The binder covered a surface made mostly of loops, with a few short stretches of helix, on a protein-tyrosine phosphatase family protein from Comamonadaceae. Nonpolar side chains lay there among charged groups and exposed backbone. The binder, an 80-residue miniprotein, laid its first helix along this surface, with its second helix and a loop touching alongside. All complexes described here were modeled, so the structures and binding outcomes alike are predictions rather than measurements.

Target sequence: MLKSVEFMSLKAVKSVVPTNGVAVISIHDSSTARDLPTFSGFFDVLRVNMLDVCEEHVGLMPGAWSDEPTLEQHFQYCALSDNFVPSLSHAHAIRSFVDRLHAHTDRLDLLVHCSAGVSRSAGVACWAGQYLGVKLLDRANVGLGEANPRIIRLLNSLPRQ

Starting binder sequence: GEMSPEQKEAMEVYLLEKIEIIKLRKKFWERKAAEGVKSAPILQVNPDGTISNHLSVEEILRRLSAKEKKYEEELRKLRQ

Structure prediction before any mutation:
């Protein structure tokens, strides 16, 4: 059972001592992929290749992009090969991971990181805290103002269980 | 101070990453314009409430430049 969720930067998560009571959602893109630790020693790790973009970041209205982009659409939306805009596939993977951890008999903490610890990880953690009704921690005190809104919309669009 | 060094570092990394993404997207659409592409299939709501499923490359570039300027201004304020 998850008892808390916390979001942080890549730099911060590298300083966390791994423990079997903690699971990690590691959010990366091609610019950060080589800098990721192995995360050995944590209970479990979900790795998410998800670029920090949304329609609003580029002056478009919410919903201007497909919720499940094709490979061609991903490239058109972000103009970067091997990078993916947030999608329903990402949201389902995150939801499944969180649901499995919350159903587990042991009490667990969830850490969510991205590069800066400001947008992608904040969005996922904000959703997870609300979805599970558990404490949300913001160790660097960066707030939720820049949480990626497309990530939150996609996660919120999933049927509740 | 009002903003901690850790908060300031996080926001600077974030803003620099936003600006880099916008610059790459501008290069992509500038190349499309040079190839003769005039519009892209992007769903949007017009000021009069109607729905369009195309946006001109010129308007895409204008919107990207406006966002770039916004993030650059935020970065300048952060570094003061």
């Amino acid at each position: 059972m998850l008892k808390s969720v916390e979001f942080m930067s890549l730099k911060a998560v590298k300083s966390v001592v791994p423990t079997n009571g903690v699971a990690v959602i590691s959010i990366h893109d091609s610019s950060t992929a080589r800098d990721l630790p192995t995360f050995s020693g944590f209970f479990d790790v979900l790795r998410v290749n998800m670029l920090d973009v949304c329609e609003e970041h580029v002056g478009l209205m919410p919903g201007a992009w497909s919720d499940e982009p094709t490979l061609e659409q991903h490239f058109q939306y972000c103009a970067l090969s091997d990078n993916f805009v947030p999608s329903l596939s990402h949201a389902h993977a995150i939801r499944s991971f969180v649901d499995r951890l919350h159903a587990h008999t042991d009490r667990l903490d969830l850490l969510v990181h991205c590069s800066a610890g400001v947008s992608r990880s904040a969005g996922v953690a904000c959703w997870a805290g609300q979805y599970l009704g558990v404490k949300l921690l913001d160790r660097a005190n960066v707030g939720l103002g820049e949480a990626n809104p497309r990530i939150i919309r996609l996660l919120n669009s999933l049927p509740r269980q | 101070g009002e903003m901690s060094p850790e908060q300031k570092e996080a926001m600077e990394v974030y803003l620099l990453e936003k600006i880099e993404i916008i610059k790459l997207r501008k290069k992509f659409w500038e190349r499309k314009a040079a190839e003769g592409v005039k519009s892209a299939p992007i769903l949007q709501v017009n000021p009069d409430g109607t729905i369009s499923n195309h946006l001109s490359v010129e308007e895409i570039l204008r919107r990207l430049s406006a966002k770039e300027k916004k993030y650059e201004e935020e970065l300048r304020k952060l570094r003061q």

Mutations always refer to the binder. Each mutant was built on and compared with the reference, the best design up to that point, which was initially the starting binder.

R25W, in the first helix, left predicted binding about the same. The arginine had packed against target V58 and C78 and hydrogen-bonded to the backbone of Y77. Tryptophan kept these contacts, added packing on target V53, Y77 and A79, and bonded to the C78 backbone. The site apparently had room for a large ring but did not reward it, and arginine stayed.

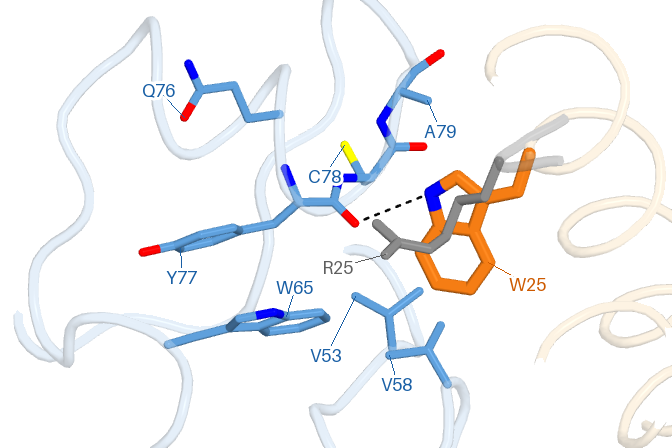
R25W near target V58, Y77, C78 and A79, with the old side chain in gray, the new one in orange and target residues in blue. Here and below, any dashes link polar atoms that lie close in one sampled model; the text counts only contacts that most of the models share.

With R63S, in the second helix, predicted binding hardly moved. Arginine had rested on target G59 and bonded to its backbone, whereas the short serine only grazed V58. That contact seemed dispensable, though the reference was unchanged.

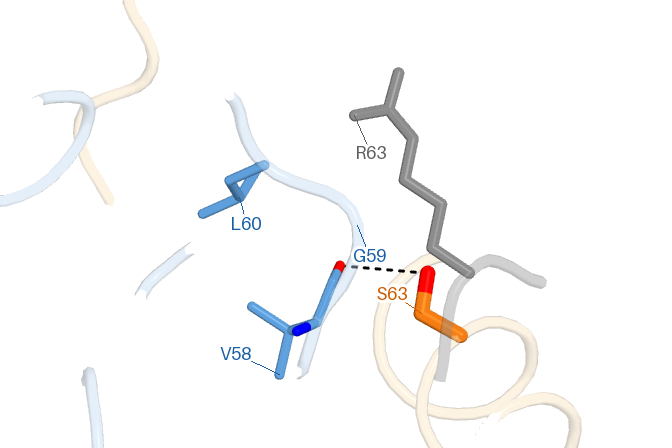
R63S beside target V58, G59 and L60.

E74R, farther along the second helix, made predicted binding stronger. The glutamate had no lasting contact with the target, but arginine formed a salt bridge with target E146. Binder M11 also came to pack on E146, while binder K18 lost its hydrogen bond to target H57. Reversing the charge near an acidic target residue probably accounted for the gain, and this mutant became the reference.

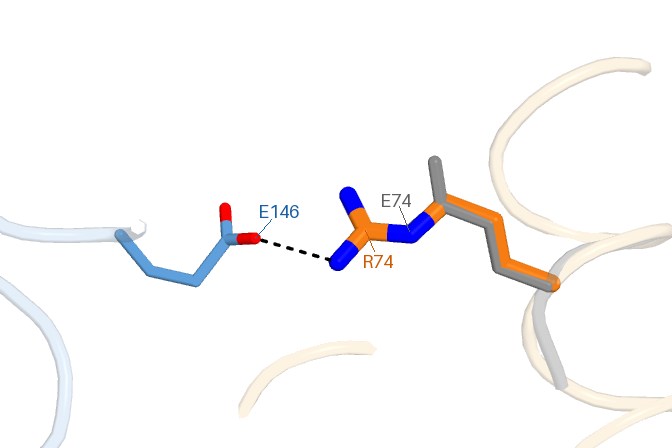
E74R and target E146.

Combining Y14E, E17R, F28K and L64H gave much weaker predicted binding. Binder Y14 had packed on target V118, S119 and E146. Glutamate traded that packing for a salt bridge with target R120, close to the like charge of D52. Arginine at 17 exchanged a hydrogen bond to target S115 for contacts with S30, N83 and L80. Lysine at 28 gave up the ring's packing on target F75 and A79, while histidine at 64 still touched V58. The new polar contacts apparently failed to compensate, but no single mutation could be blamed, and the set was dropped.

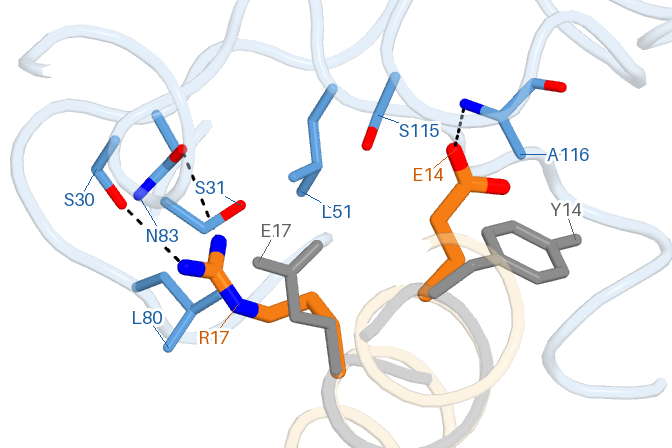
Y14E and E17R near target S30, L80, N83 and S115, with the old binder laid onto the new pose.

Predicted binding was stronger with F28Y, late in the first helix. Both rings packed on target F75 and A79, and the added hydroxyl made no identified hydrogen bond. Elsewhere, binder M11 lost its packing on target V118. The contacts did not explain the improvement. Tyrosine was carried forward with R74 in the new reference.

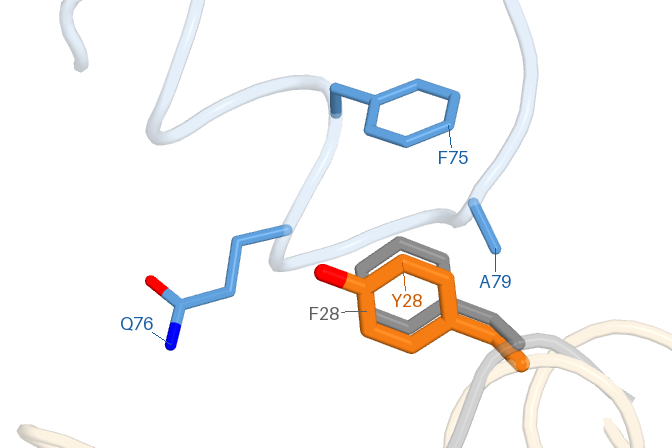
F28Y beside target F75, Q76 and A79.

The mutant bearing E17L, Y28L, L43V and R63Y was predicted to bind far more weakly. In the reference, E17 bonded to target S115, Y28 packed on F75 and A79, the loop residue L43 touched A64, and R63 bonded to the G59 backbone. The mutant could not be placed reliably on the target, so its new contacts were unknown and the loss could not be traced to one position. It was discarded.

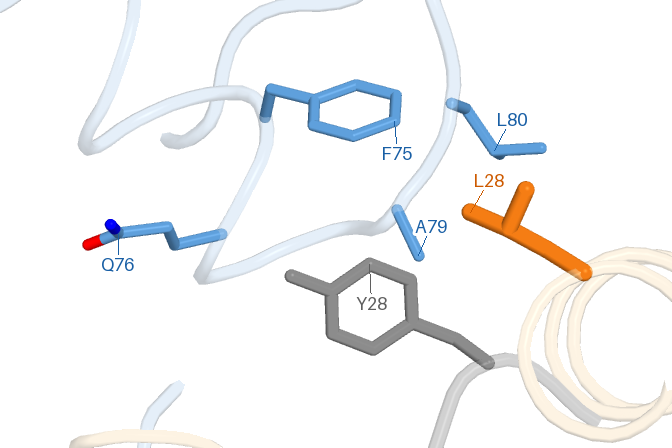
Y28L near target F75, Q76, A79 and L80.

Y14F, in the first helix, made little difference to predicted binding. Removing the hydroxyl removed hydrogen bonds to target H57 and E146, yet the ring still packed on V118, S119 and E146. This suggested that the ring supplied most of the residue's value. The reference kept tyrosine.

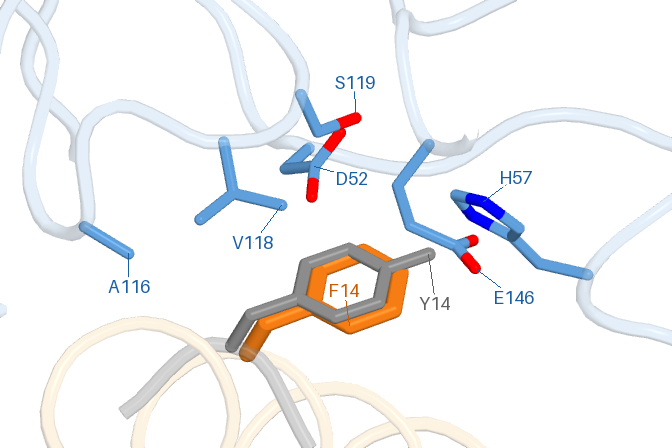
Y14F among target H57, V118, S119 and E146.

E9G, E17R, I22V and K67R together made predicted binding much weaker. Glycine at 9 abolished a salt bridge with target K11 and may also have loosened the helix. Arginine at 17 left target S115 for D29 and S31. Valine at 22 lost a marginal touch on target H57, and arginine at 67 kept contact with E56 and H57 but no longer packed on V58 or G59. As before, a new salt bridge from the binder did not rescue a mutant that had given up existing contacts, and none of these mutations was kept.

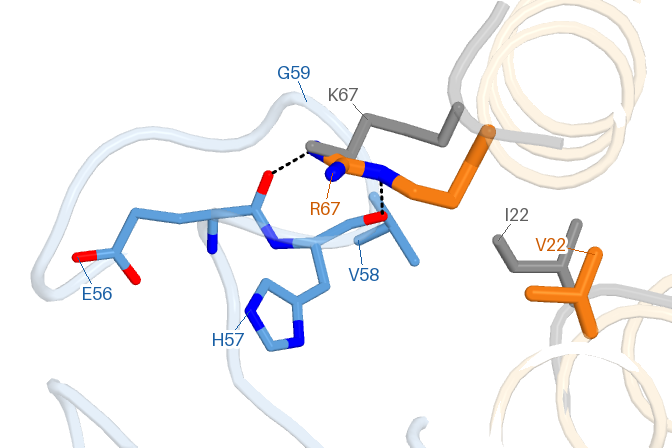
K67R and I22V near target E56, H57, V58 and G59.

Predicted binding held roughly steady with R25Q, E30R, P41N and K69A. Glutamine at 25 preserved the hydrogen bond to the target Y77 backbone, although it packed on A79 in place of V58, Y77 and C78. Binder positions 30 and 69 had no persistent target contact before or after, and 41 only brushed target Q76. Position 25 again appeared tolerant, and the reference stood.

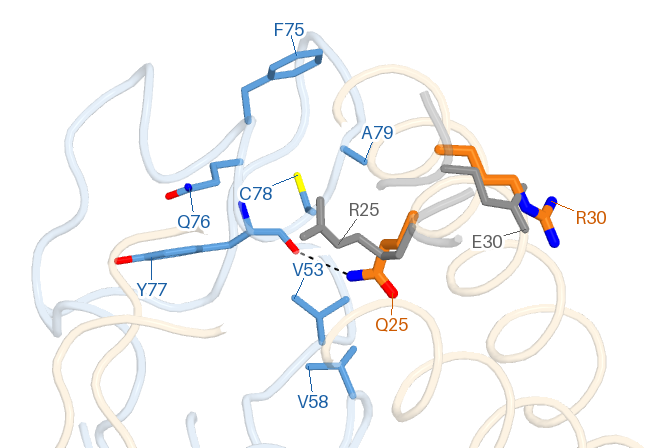
R25Q and E30R, with target V58, Y77, C78 and A79.

E17Q, in the first helix, led to far weaker predicted binding. Glutamine retained the hydrogen bond to target S115 and removed a negative charge near D52, while binder K67 lost its packing on target V58. These changes did not readily explain so large a loss. Because the two side chains are nearly the same size, the carboxylate itself probably mattered, perhaps through attraction to the nearby target R120, although no such salt bridge was identified. Glutamate was retained, and its removal became a plausible contributor to the earlier losses involving E17R and E17L.

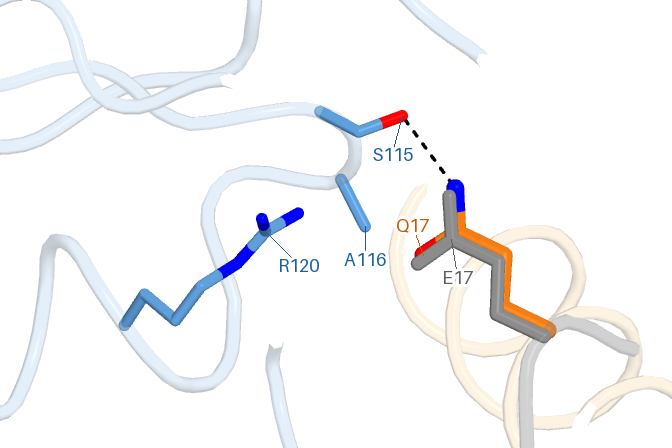
E17Q near target S115, A116 and R120.

For E9R, A10E, R25Q and Y28F combined, predicted binding was weaker. Arginine at 9 lost the salt bridge to target K11, while glutamate at 10 gained a hydrogen bond to target S9, where alanine had only skimmed A116, V118 and V142. Glutamine at 25 still bonded to the target Y77 backbone, and phenylalanine at 28 still packed on F75 and A79. The broken ion pair and the reversal of F28Y were both possible causes, but their effects could not be separated. The set was not adopted.

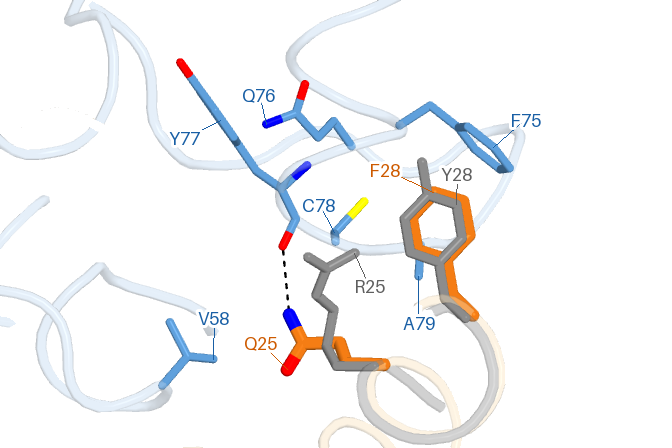
R25Q and Y28F beside target F75, Y77, C78 and A79.

Y14S weakened predicted binding. Serine lost the tyrosine's packing and hydrogen bonds, making only faint contact with target D52, A116 and V118. The salt bridge from binder E9 to target K11 also disappeared. Since phenylalanine had been tolerated, the missing ring was the likely cause, and tyrosine remained.

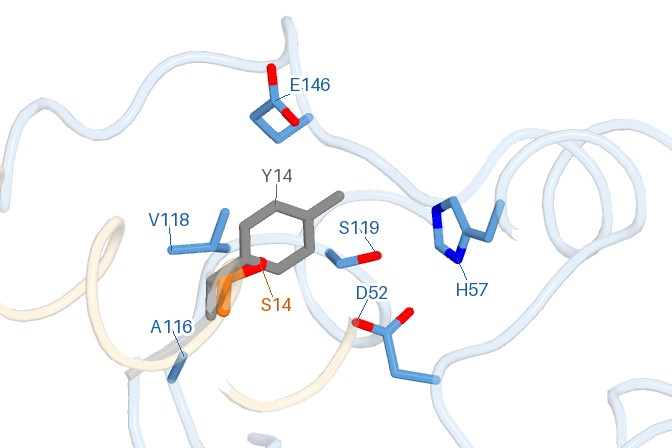
Y14S near target D52, A116, V118 and E146.

Q7E, early in the first helix, had little effect on predicted binding. Glutamine had packed on target N141 and bonded to its backbone. Glutamate lost the bond but packed on both N141 and V142, apparently an even exchange, and was not carried forward.

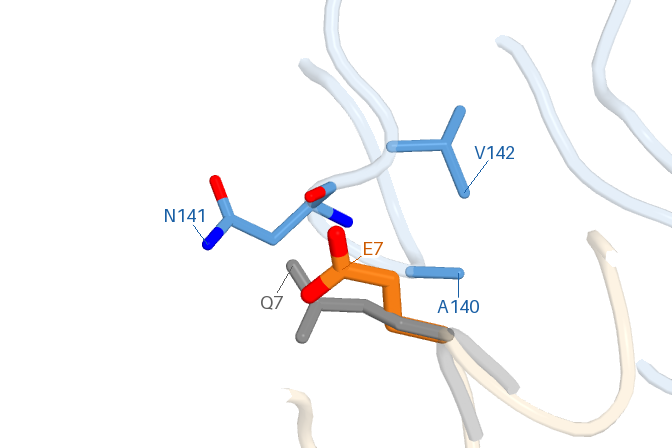
Q7E beside target A140, N141 and V142.

Predicted binding was about the same after Y71Q, in the second helix. Tyrosine had only grazed target H57, and glutamine made no stable contact. Binder K18 also lost its salt bridge and backbone hydrogen bond to target D52, which suggested that this pairing was not essential. The reference did not change.

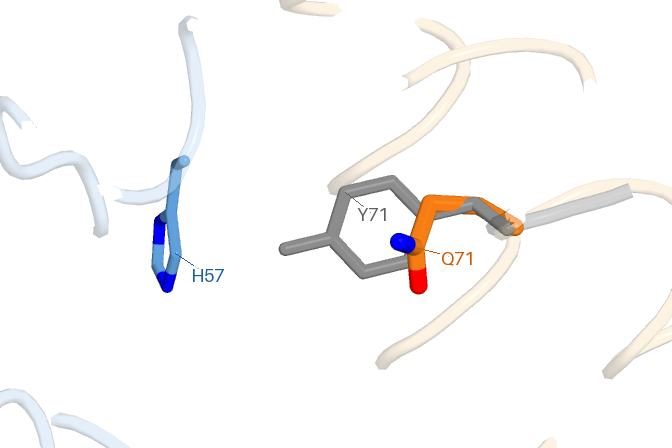
Y71Q and target H57.

K18Q, A40I, Q44N and I60L together produced stronger predicted binding. Glutamine at 18 replaced the salt bridge to target D52 with a neutral hydrogen bond, kept the backbone bond and stopped packing on H57. Isoleucine at 40, on a strand, packed against target Q76, which alanine had scarcely reached. Asparagine at 44 came lightly against target L60, and leucine at binder position 60, in the second helix, gained packing on V58. The binder's loop also made new contacts, I42 with target W65 and L43 with M61. Broader nonpolar packing may have driven the gain, though no mutation was isolated. All four entered the reference.

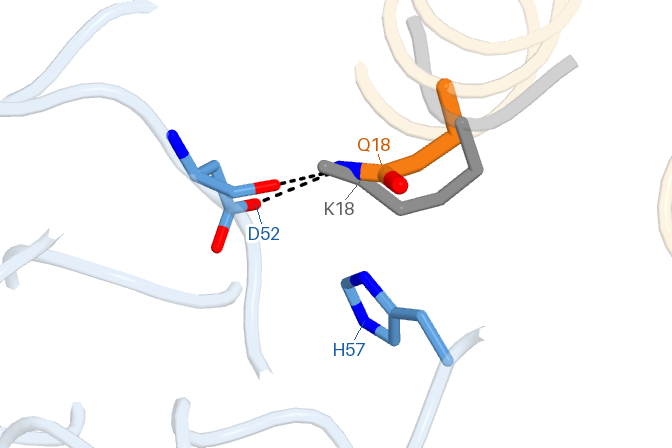
K18Q beside target D52 and H57.

E6Q, near the start of the first helix, left predicted binding essentially unchanged. Glutamate had brushed target R139 and A140, and glutamine brushed only A140. The charge seemed to matter little at this edge, and the mutation was set aside.

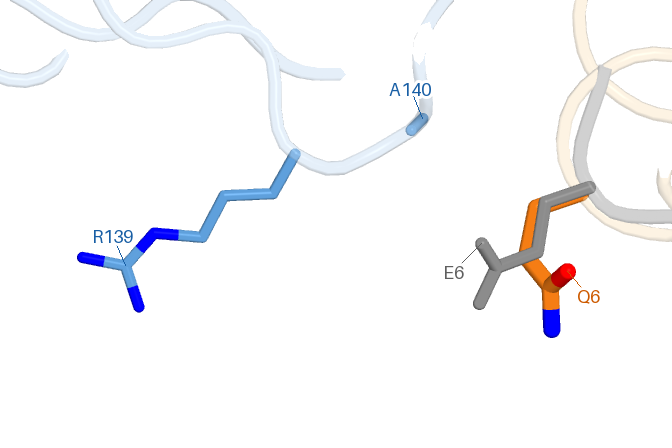
E6Q near target R139 and A140.

With S4D, in the loop preceding that helix, predicted binding stayed level. Both side chains made only glancing contact with target A140. Binder E6 gained packing on A140 and Q7 on V142, without evident benefit, so serine stayed.

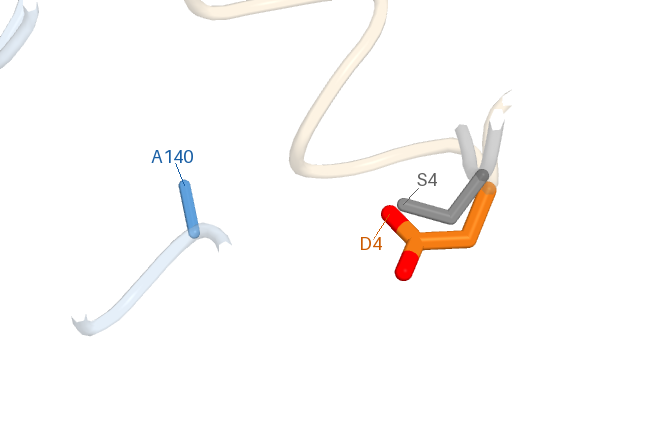
S4D and target A140.

The best design overall carried E74R, F28Y, K18Q, A40I, Q44N and I60L. Its interface was modeled with confidence, and its predicted binding was much stronger than that of the starting binder.

Final binder sequence: GEMSPEQKEAMEVYLLEQIEIIKLRKKYWERKAAEGVKSIPILNVNPDGTISNHLSVEELLRRLSAKEKKYEERLRKLRQ

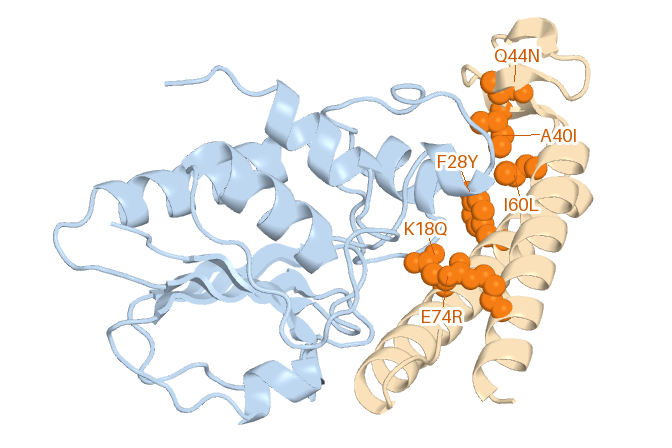
The final complex, with the target in pale blue, the binder in pale orange and the side chains that differ from the start as orange spheres.

For this target, the predictions favored glutamate at binder position 17, beside target S115, and an aromatic ring at 14, against target V118, S119 and E146. They preferred tyrosine to phenylalanine at 28, over target F75 and A79, and arginine to glutamate at 74, opposite target E146. As a group, they also favored glutamine at 18, asparagine at 44 and branched nonpolar side chains at 40 and 60, the latter pair packing on target Q76 and V58. Position 25 accepted varied side chains that all bonded to the target Y77 backbone, and positions 4, 6, 7, 63 and 71 tolerated the substitutions tried. The predictions argued most clearly against neutralizing binder E17 or removing the ring at 14, and more tentatively against breaking the pair between binder E9 and target K11.